A loop aspartate, a negative charge among leucine and phenylalanine side chains, was the most distinctive residue of this site on xanthine dehydrogenase family protein subunit M from Actinomycetota.

Target sequence: MKPAPFDYAAPPTLDEALALLGEDAKPLAGGQSLVPLLNFRLSRPSLLVDLNGVAGLDRIRREGGSLRIGALVRQRALERSRLVAEHWPVLQAAVSHVAHPAIRNRGTVGGSVAHADPAAELPCALAALDARFHVRSRRGVRVLSHDELFVGPLQTALAPDDLLVEIEVPALPAGARQGFAEHARTHGDFALACVAVAGDRIALGGVAPTPRVVSSLEEARLDDPYRRALVTELLRRAA

Starting minibinder, 76 residues: DSEELTLSDFSAEEREEGEELLRGLSGSPSQYEKSKKRIEKLSDDKMKNLAKYYILKRSGRPGAKVNPDKVNYLYI

The two are predicted to dock like this:
């Protein structure tokens, strides 16, 4: 076994993980995308903090009508949740488009959010659902909206010692519409654009550096005729 | 630090290599490991170019401004 260019820790508790995180100590969740490879090469962390043993980060539960999704919930577990399918079908639809089933077995919901790809399915659906993102550090908890969390392509407001631990999805009004549609060149390939509908909220992915939420496509003010036509069609399919 | 990216910032060879490497990361476990090993052998400059190409492909529009040194990653 070759020594790695970094040390490795697998803390059993969230407090222990938070104590280790920082500029040179990066978290590891599912490890199924380009991001882990880039982080290893570009940042060259001295420590890798494996979150997979941390208790309590992998639960899907309902609390007071709201959905709570631990950041280490596997994408496949979210996809197969009857609770999600029954009450938040837009979220189930969005996750079913992520990559391939084999990758969804290890890829996490929190990892997909923190990756912050402009056209990613889960950030788009969560923005439509008006989700709240619970962030822990050694100093406490703060709760972010999608506008506060996503700051650019592959960029979030998470500091090096922050950890996204949970996503909160509010209950929708009775009878609220929910739907999701996306366009990609091939199934399992990266989406070029996506649309998620939750009640009167329409989230657009792939048309801006971060997910955009509007009440109508007119509000989006899309200047490119091709993108406008694509998003119009995706909205028709999602509604 | 921010830089505006377009497809013309990448040679045809760079785009072809980028597509091949990124496609392998979405493929079978053996294709994933093969692409991972090739990416690990890239120079730091080539690795940054691959990251810029990936960001351009995923931004949804030409001219996206990106600072690769400020991208905050959480491992998936």
């Amino acid at each position: 076994m070759k020594p790695a260019p970094f040390d490795y820790a697998a803390p059993p508790t969230l407090d222990e993980a938070l104590a280790l995180l920082g500029e040179d100590a990066k978290p590891l969740a599912g490890g199924q995308s380009l991001v882990p490879l880039l982080n290893f090469r570009l940042s060259r962390p001295s420590l890798l903090v494996d979150l997979n043993g941390v208790a309590g980060l992998d639960r899907i539960r309902r609390e007071g009508g709201s959905l709570r999704i631990g950041a280490l919930v596997r994408q496949r577990a979210l996809e197969r949740s009857r609770l999600v399918a029954e009450h938040w079908p837009v979220l189930q639809a969005a996750v079913s488009h992520v990559a391939h089933p084999a990758i969804r077995n290890r890829g996490t919901v929190g990892g997909s959010v923190a990756h912050a790809d402009p056209a990613a399915e889960l950030p788009c659906a969560l923005a439509a659902l008006d989700a709240r993102f619970h962030v822990r550090s050694r100093r406490g908890v703060r709760v972010l909206s999608h506008d506060e969390l996503f700051v650019g392509p592959l960029q979030t407001a998470l500091a090096p010692d922050d950890l996204l631990v949970e996503i909160e999805v509010p209950a929708l009004p009775a009878g609220a519409r929910q739907g999701f549609a996306e366009h990609a060149r091939t199934h399992g390939d990266f989406a070029l654009a996506c649309v998620a509908v939750a009640g009167d909220r329409i989230a657009l992915g792939g048309v801006a550096p971060t997910p955009r939420v509007v009440s109508s496509l007119e509000e989006a003010r899309l200047d490119d005729p091709y993108r406008r036509a694509l998003v119009t069609e995706l909205l028709r399919r999602a509604a | 630090d921010s830089e505006e990216l377009t497809l013309s910032d990448f040679s045809a060879e760079e785009r072809e290599e980028g597509e091949e490497l990124l496609r392998g990361l979405s493929g079978s476990p053996s294709q994933y490991e093969k692409s991972k090993k090739r990416i690990e052998k890239l120079s730091d400059d080539k690795m940054k170019n691959l990251a810029k190409y990936y960001i351009l492909k995923r931004s949804g529009r030409p001219g996206a401004k990106v600072n690769p040194d400020k991208v905050n990653y959480l491992y998936i």

All structures and binding outcomes here were predictions, with no measurements behind them.

That aspartate, target D117, formed a salt bridge with binder R58 and a hydrogen bond with binder Y54, both in helix 3. Earlier in that helix, D44 paired with target R41 and R44. Helices 1 and 2 met target L34, and the binder's C-terminal loop reached target P27. Each design was compared with the reference, the best so far, initially this starting sequence.

I39V+K41E+R58N was predicted to impair binding. In helix 2, binder I39 had rested on target L34, while K41 had no steady partner. Asparagine could not reproduce the salt bridge from binder R58 to target D117, a plausible cost, but the complex could not be modelled reliably and no change could be singled out.

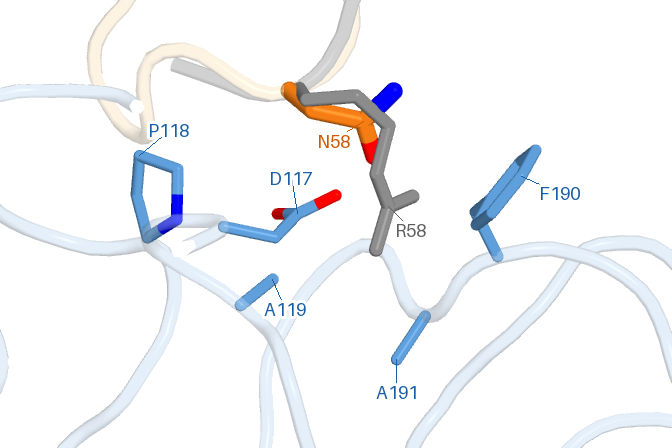
R58N near target D117 and F190, with the old side chain gray, the new one orange and target residues blue. Dashes in these pictures mark polar contacts in a single prediction; the text counts only contacts that most of the models share.

S26T left predicted affinity about the same, and the reference stood. In helix 1, threonine kept the backbone hydrogen bond to target H100, added a bond to the backbone of target G188 and touched D189 and F190. These extra contacts brought no evident benefit.

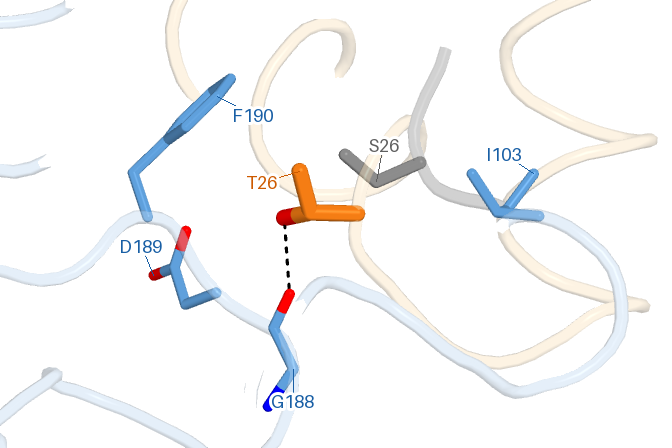
S26T beside target G188, D189 and F190.

V71L also made no appreciable difference to predicted binding and was dropped. The valine, in the C-terminal loop, had leaned against target L154; leucine, although larger, only grazed it.

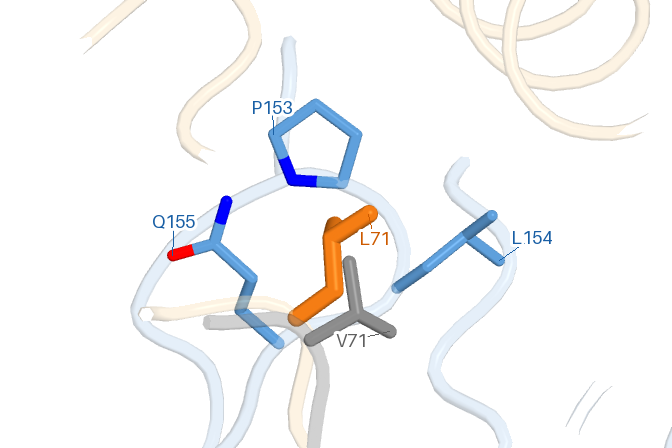
V71L with target P153, L154 and Q155.

P62V was expected to enhance affinity and became the reference. At the end of helix 3, proline had no consistent contact, whereas valine nestled against target P118, G206, A208 and P209. This largely nonpolar patch probably suited a small branched side chain. Nearby, binder R61 gained contacts with target L192 and R227.

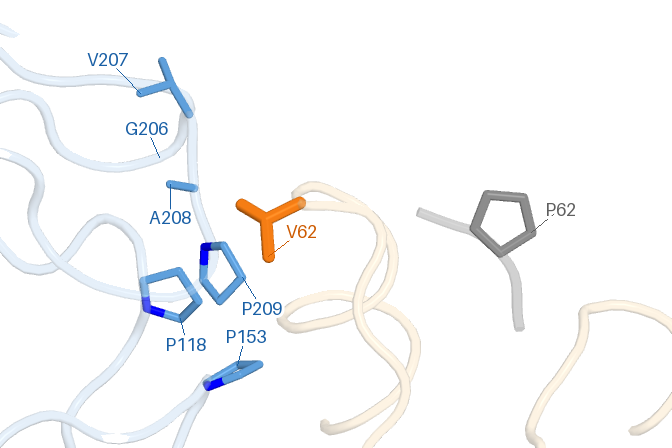
P62V near target P118, G206, A208 and P209, with the old binder overlaid on the new pose.

Predicted affinity rose with Y73F, which was carried forward. The loop tyrosine had lain against target V35 and N39. Phenylalanine kept both, reached target H115 and L154, and made backbone hydrogen bonds to target K26 and N39. Losing the hydroxyl may have let the ring settle more comfortably among nonpolar neighbors.

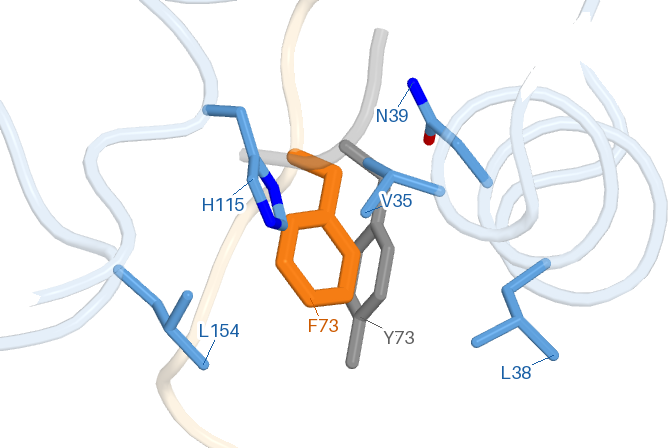
Y73F among target V35, N39, H115 and L154.

L22E+S26R+N72S was predicted to boost binding and became the reference. Where binder S26 had contacted target G188, arginine formed a salt bridge with target E121 and hydrogen bonds to the backbones of H97, G188 and D189. Binder position 22 remained marginally engaged, and S72 lost the asparagine's hydrogen bond to target K26. Arginine's reach and charge seemed well matched to these loops, though this design could not apportion credit.

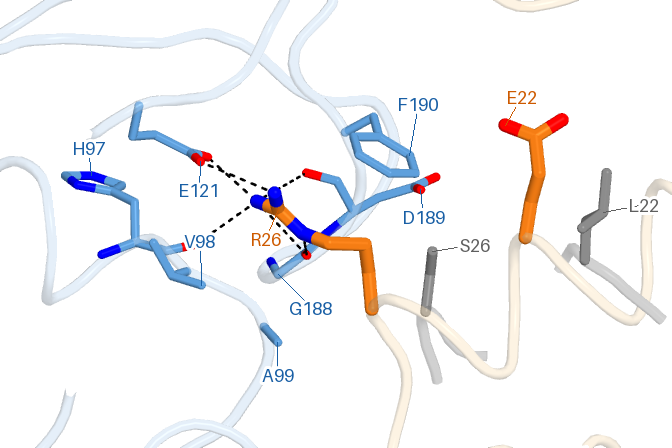
S26R and L22E with target H97, E121, G188, D189 and F190.

With G24K, predicted affinity fell. This helix 1 glycine had only brushed target L34 and I103, and lysine merely skimmed L34. Binder G27 lost its backbone hydrogen bond to target H100, but other contacts appeared, leaving no clear explanation.

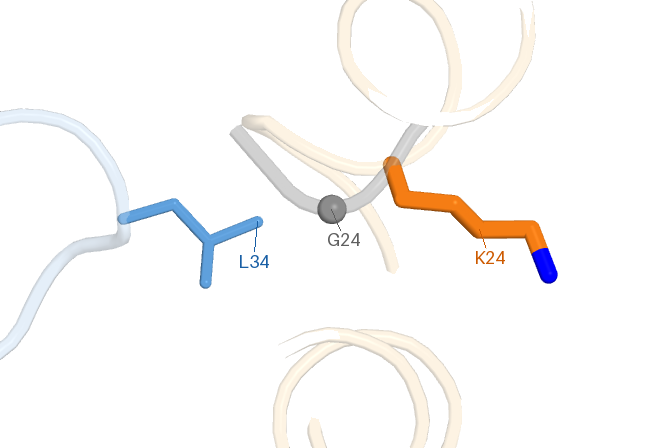
G24K beside target L34.

Y54W+R58K+Y75M was expected to reduce affinity. Binder Y54 had hydrogen-bonded to target H115 and touched L154; tryptophan found no steady contact. Binder K58 kept the salt bridge to target D117 but lost arginine's packing against L154 and F190. Binder M75 met only target H115, abandoning the tyrosine's contacts around G110, A114 and L163. Any of these losses could have contributed.

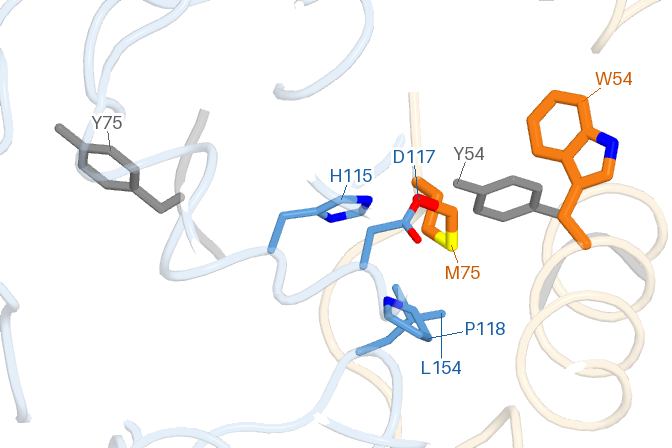
Y75M and Y54W near target H115, D117 and L154, with the old binder overlaid on the new pose.

L42I was predicted to diminish binding. Both residues, in the loop before helix 3, made the same backbone hydrogen bond to target R41, so local contacts offered no explanation. Farther away, binder R26 lost its bonds to target H97 and E121, perhaps because branching near the backbone altered how the helices sat.

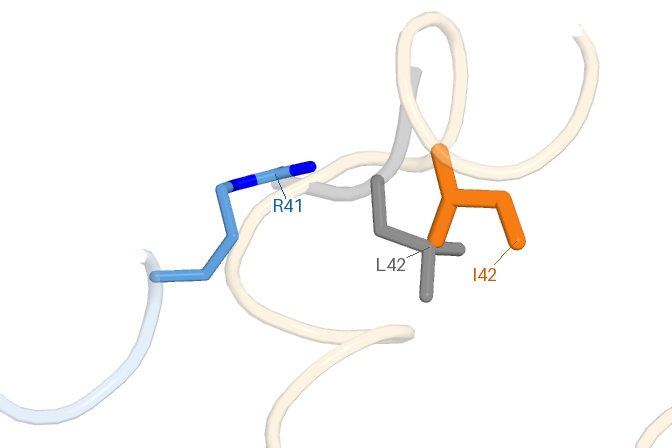
L42I next to target R41.

L74N was predicted to improve binding and joined the reference. Leucine had touched target A159; asparagine lay against target A114 and L158 instead. Binder Y54 regained packing against target H115, and F73 its backbone bond to target K26. The benefit may have come from reseating the loop, since the asparagine showed no hydrogen bond to the target.

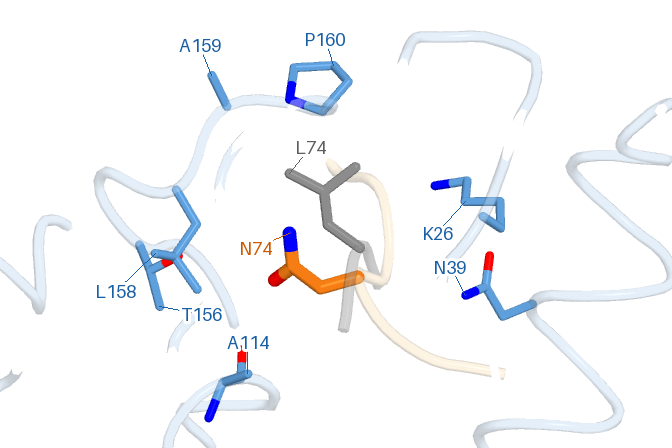
L74N with target A114, L158 and A159.

Predicted affinity fell with M47Q. In helix 3, methionine had packed against target L38 and R41, while glutamine scarcely reached L38. Binder E40 and L42 also lost their backbone bonds to target R41. A polar amide was probably a poor substitute for a flexible nonpolar chain here.

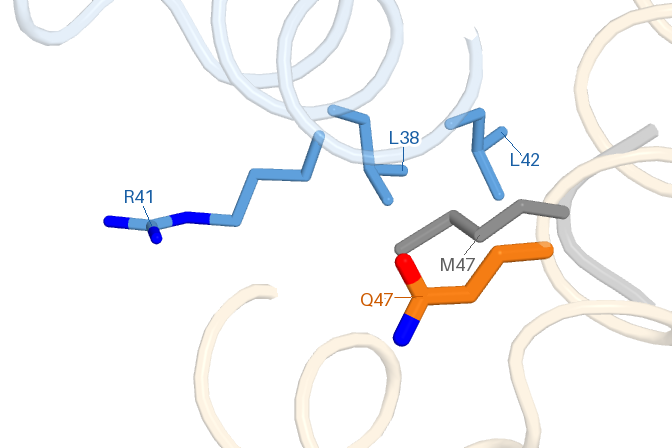
M47Q facing target L38, R41 and L42.

R26L was expected to reduce affinity sharply. Leucine touched target A99 and F190 but could supply neither the salt bridge to E121 nor the hydrogen bonds to the backbones of H97, G188 and D189. This single change suggested that arginine's polar network mattered, and that packing alone could not replace it.

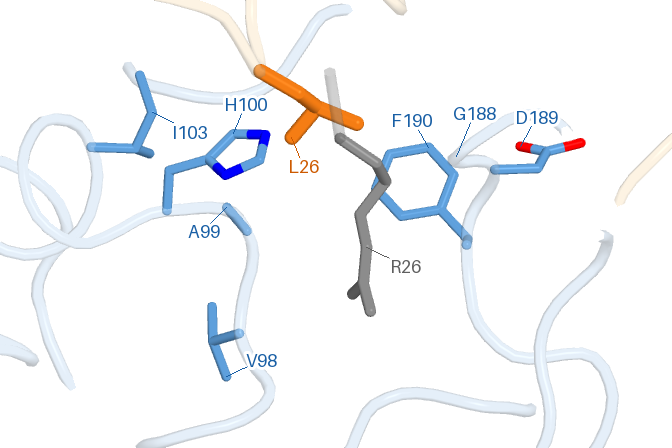
R26L near target A99, G188, D189 and F190.

R58P was predicted to impair binding severely. Arginine's salt bridge to target D117 and packing against L154 and F190 gave way to contacts with target P118 and P153, and the binder shifted. Proline lacks a backbone amide hydrogen, so it may have distorted helix 3 as well as removing the charge.

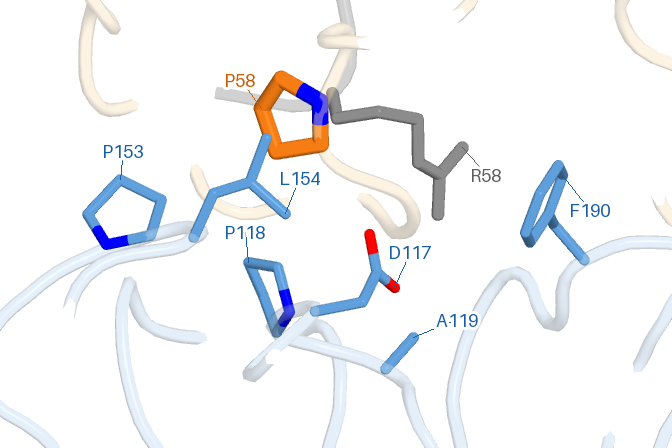
R58P with target D117, P118, P153, L154 and F190.

D44G was predicted to diminish binding. Aspartate, at the start of helix 3, had formed salt bridges with target R41 and R44; glycine hardly met R44. Lost charge pairing was the likely cause, possibly compounded by a more flexible backbone.

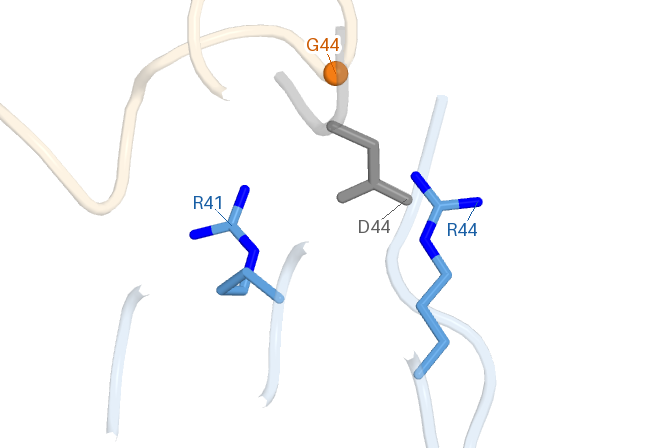
D44G beside target R41 and R44.

For R58L, predicted affinity fell. Leucine still touched target D117 and L154, but lost the salt bridge and the contact with F190. Because leucine suits helices, the cost more likely reflected those missing interactions than a damaged fold.

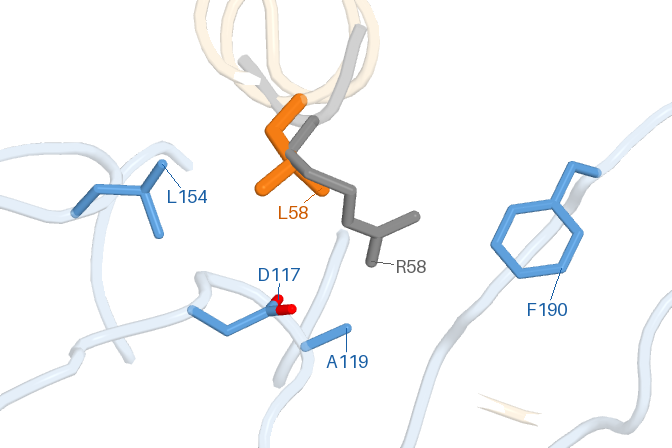
R58L among target D117, L154 and F190.

L50A was expected to reduce affinity greatly. This helix 3 leucine had only grazed target L38, and alanine made no steady contact, so direct contacts explained little. The binder shifted, however, and helix 1 lost contacts with target L34, F190 and H97. Leucine may have braced the binder's own fold.

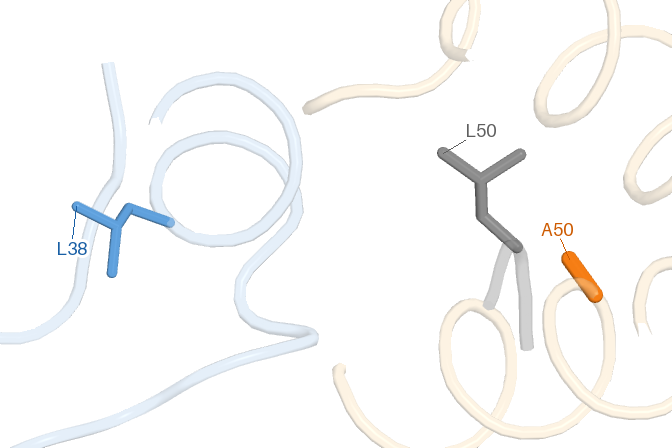
L50A near target L38.

The best design overall was the one that added L74N, carrying L22E+S26R+P62V+N72S+Y73F+L74N. It was predicted to bind far better than the start, with a confidently modelled interface.

Final sequence: DSEELTLSDFSAEEREEGEELERGLRGSPSQYEKSKKRIEKLSDDKMKNLAKYYILKRSGRVGAKVNPDKVSFNYI

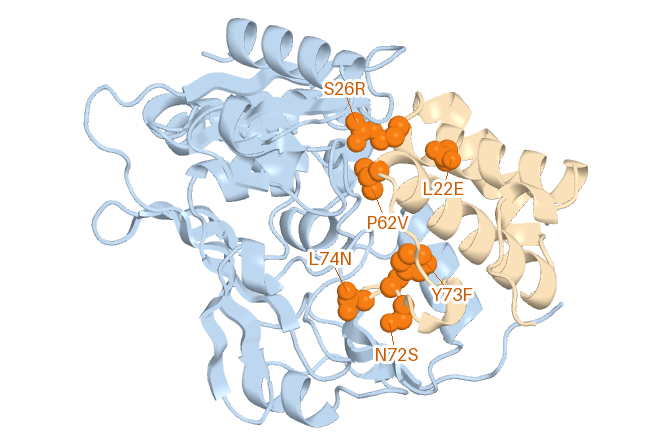
The whole final complex, with the target pale blue, the binder pale orange and side chains that differ from the start as orange spheres.

The predictions favored a binder that answered the target's charges: arginine at 26 for target E121 and the nearby loop backbones, arginine at 58 for target D117 and its nonpolar neighbors, and aspartate at 44 for target R41 and R44. Around these, they favored methionine at 47 against target L38, valine at 62 in the patch by target P118 and P209, phenylalanine at 73 and asparagine at 74. The tyrosines at 54 and 75 looked worth keeping, though neither was changed alone. The predictions argued against removing those charges, making position 47 polar, putting proline at 58 or lysine at 24, and treating binder L42 and L50 as dispensable because their side chains made little contact with the target.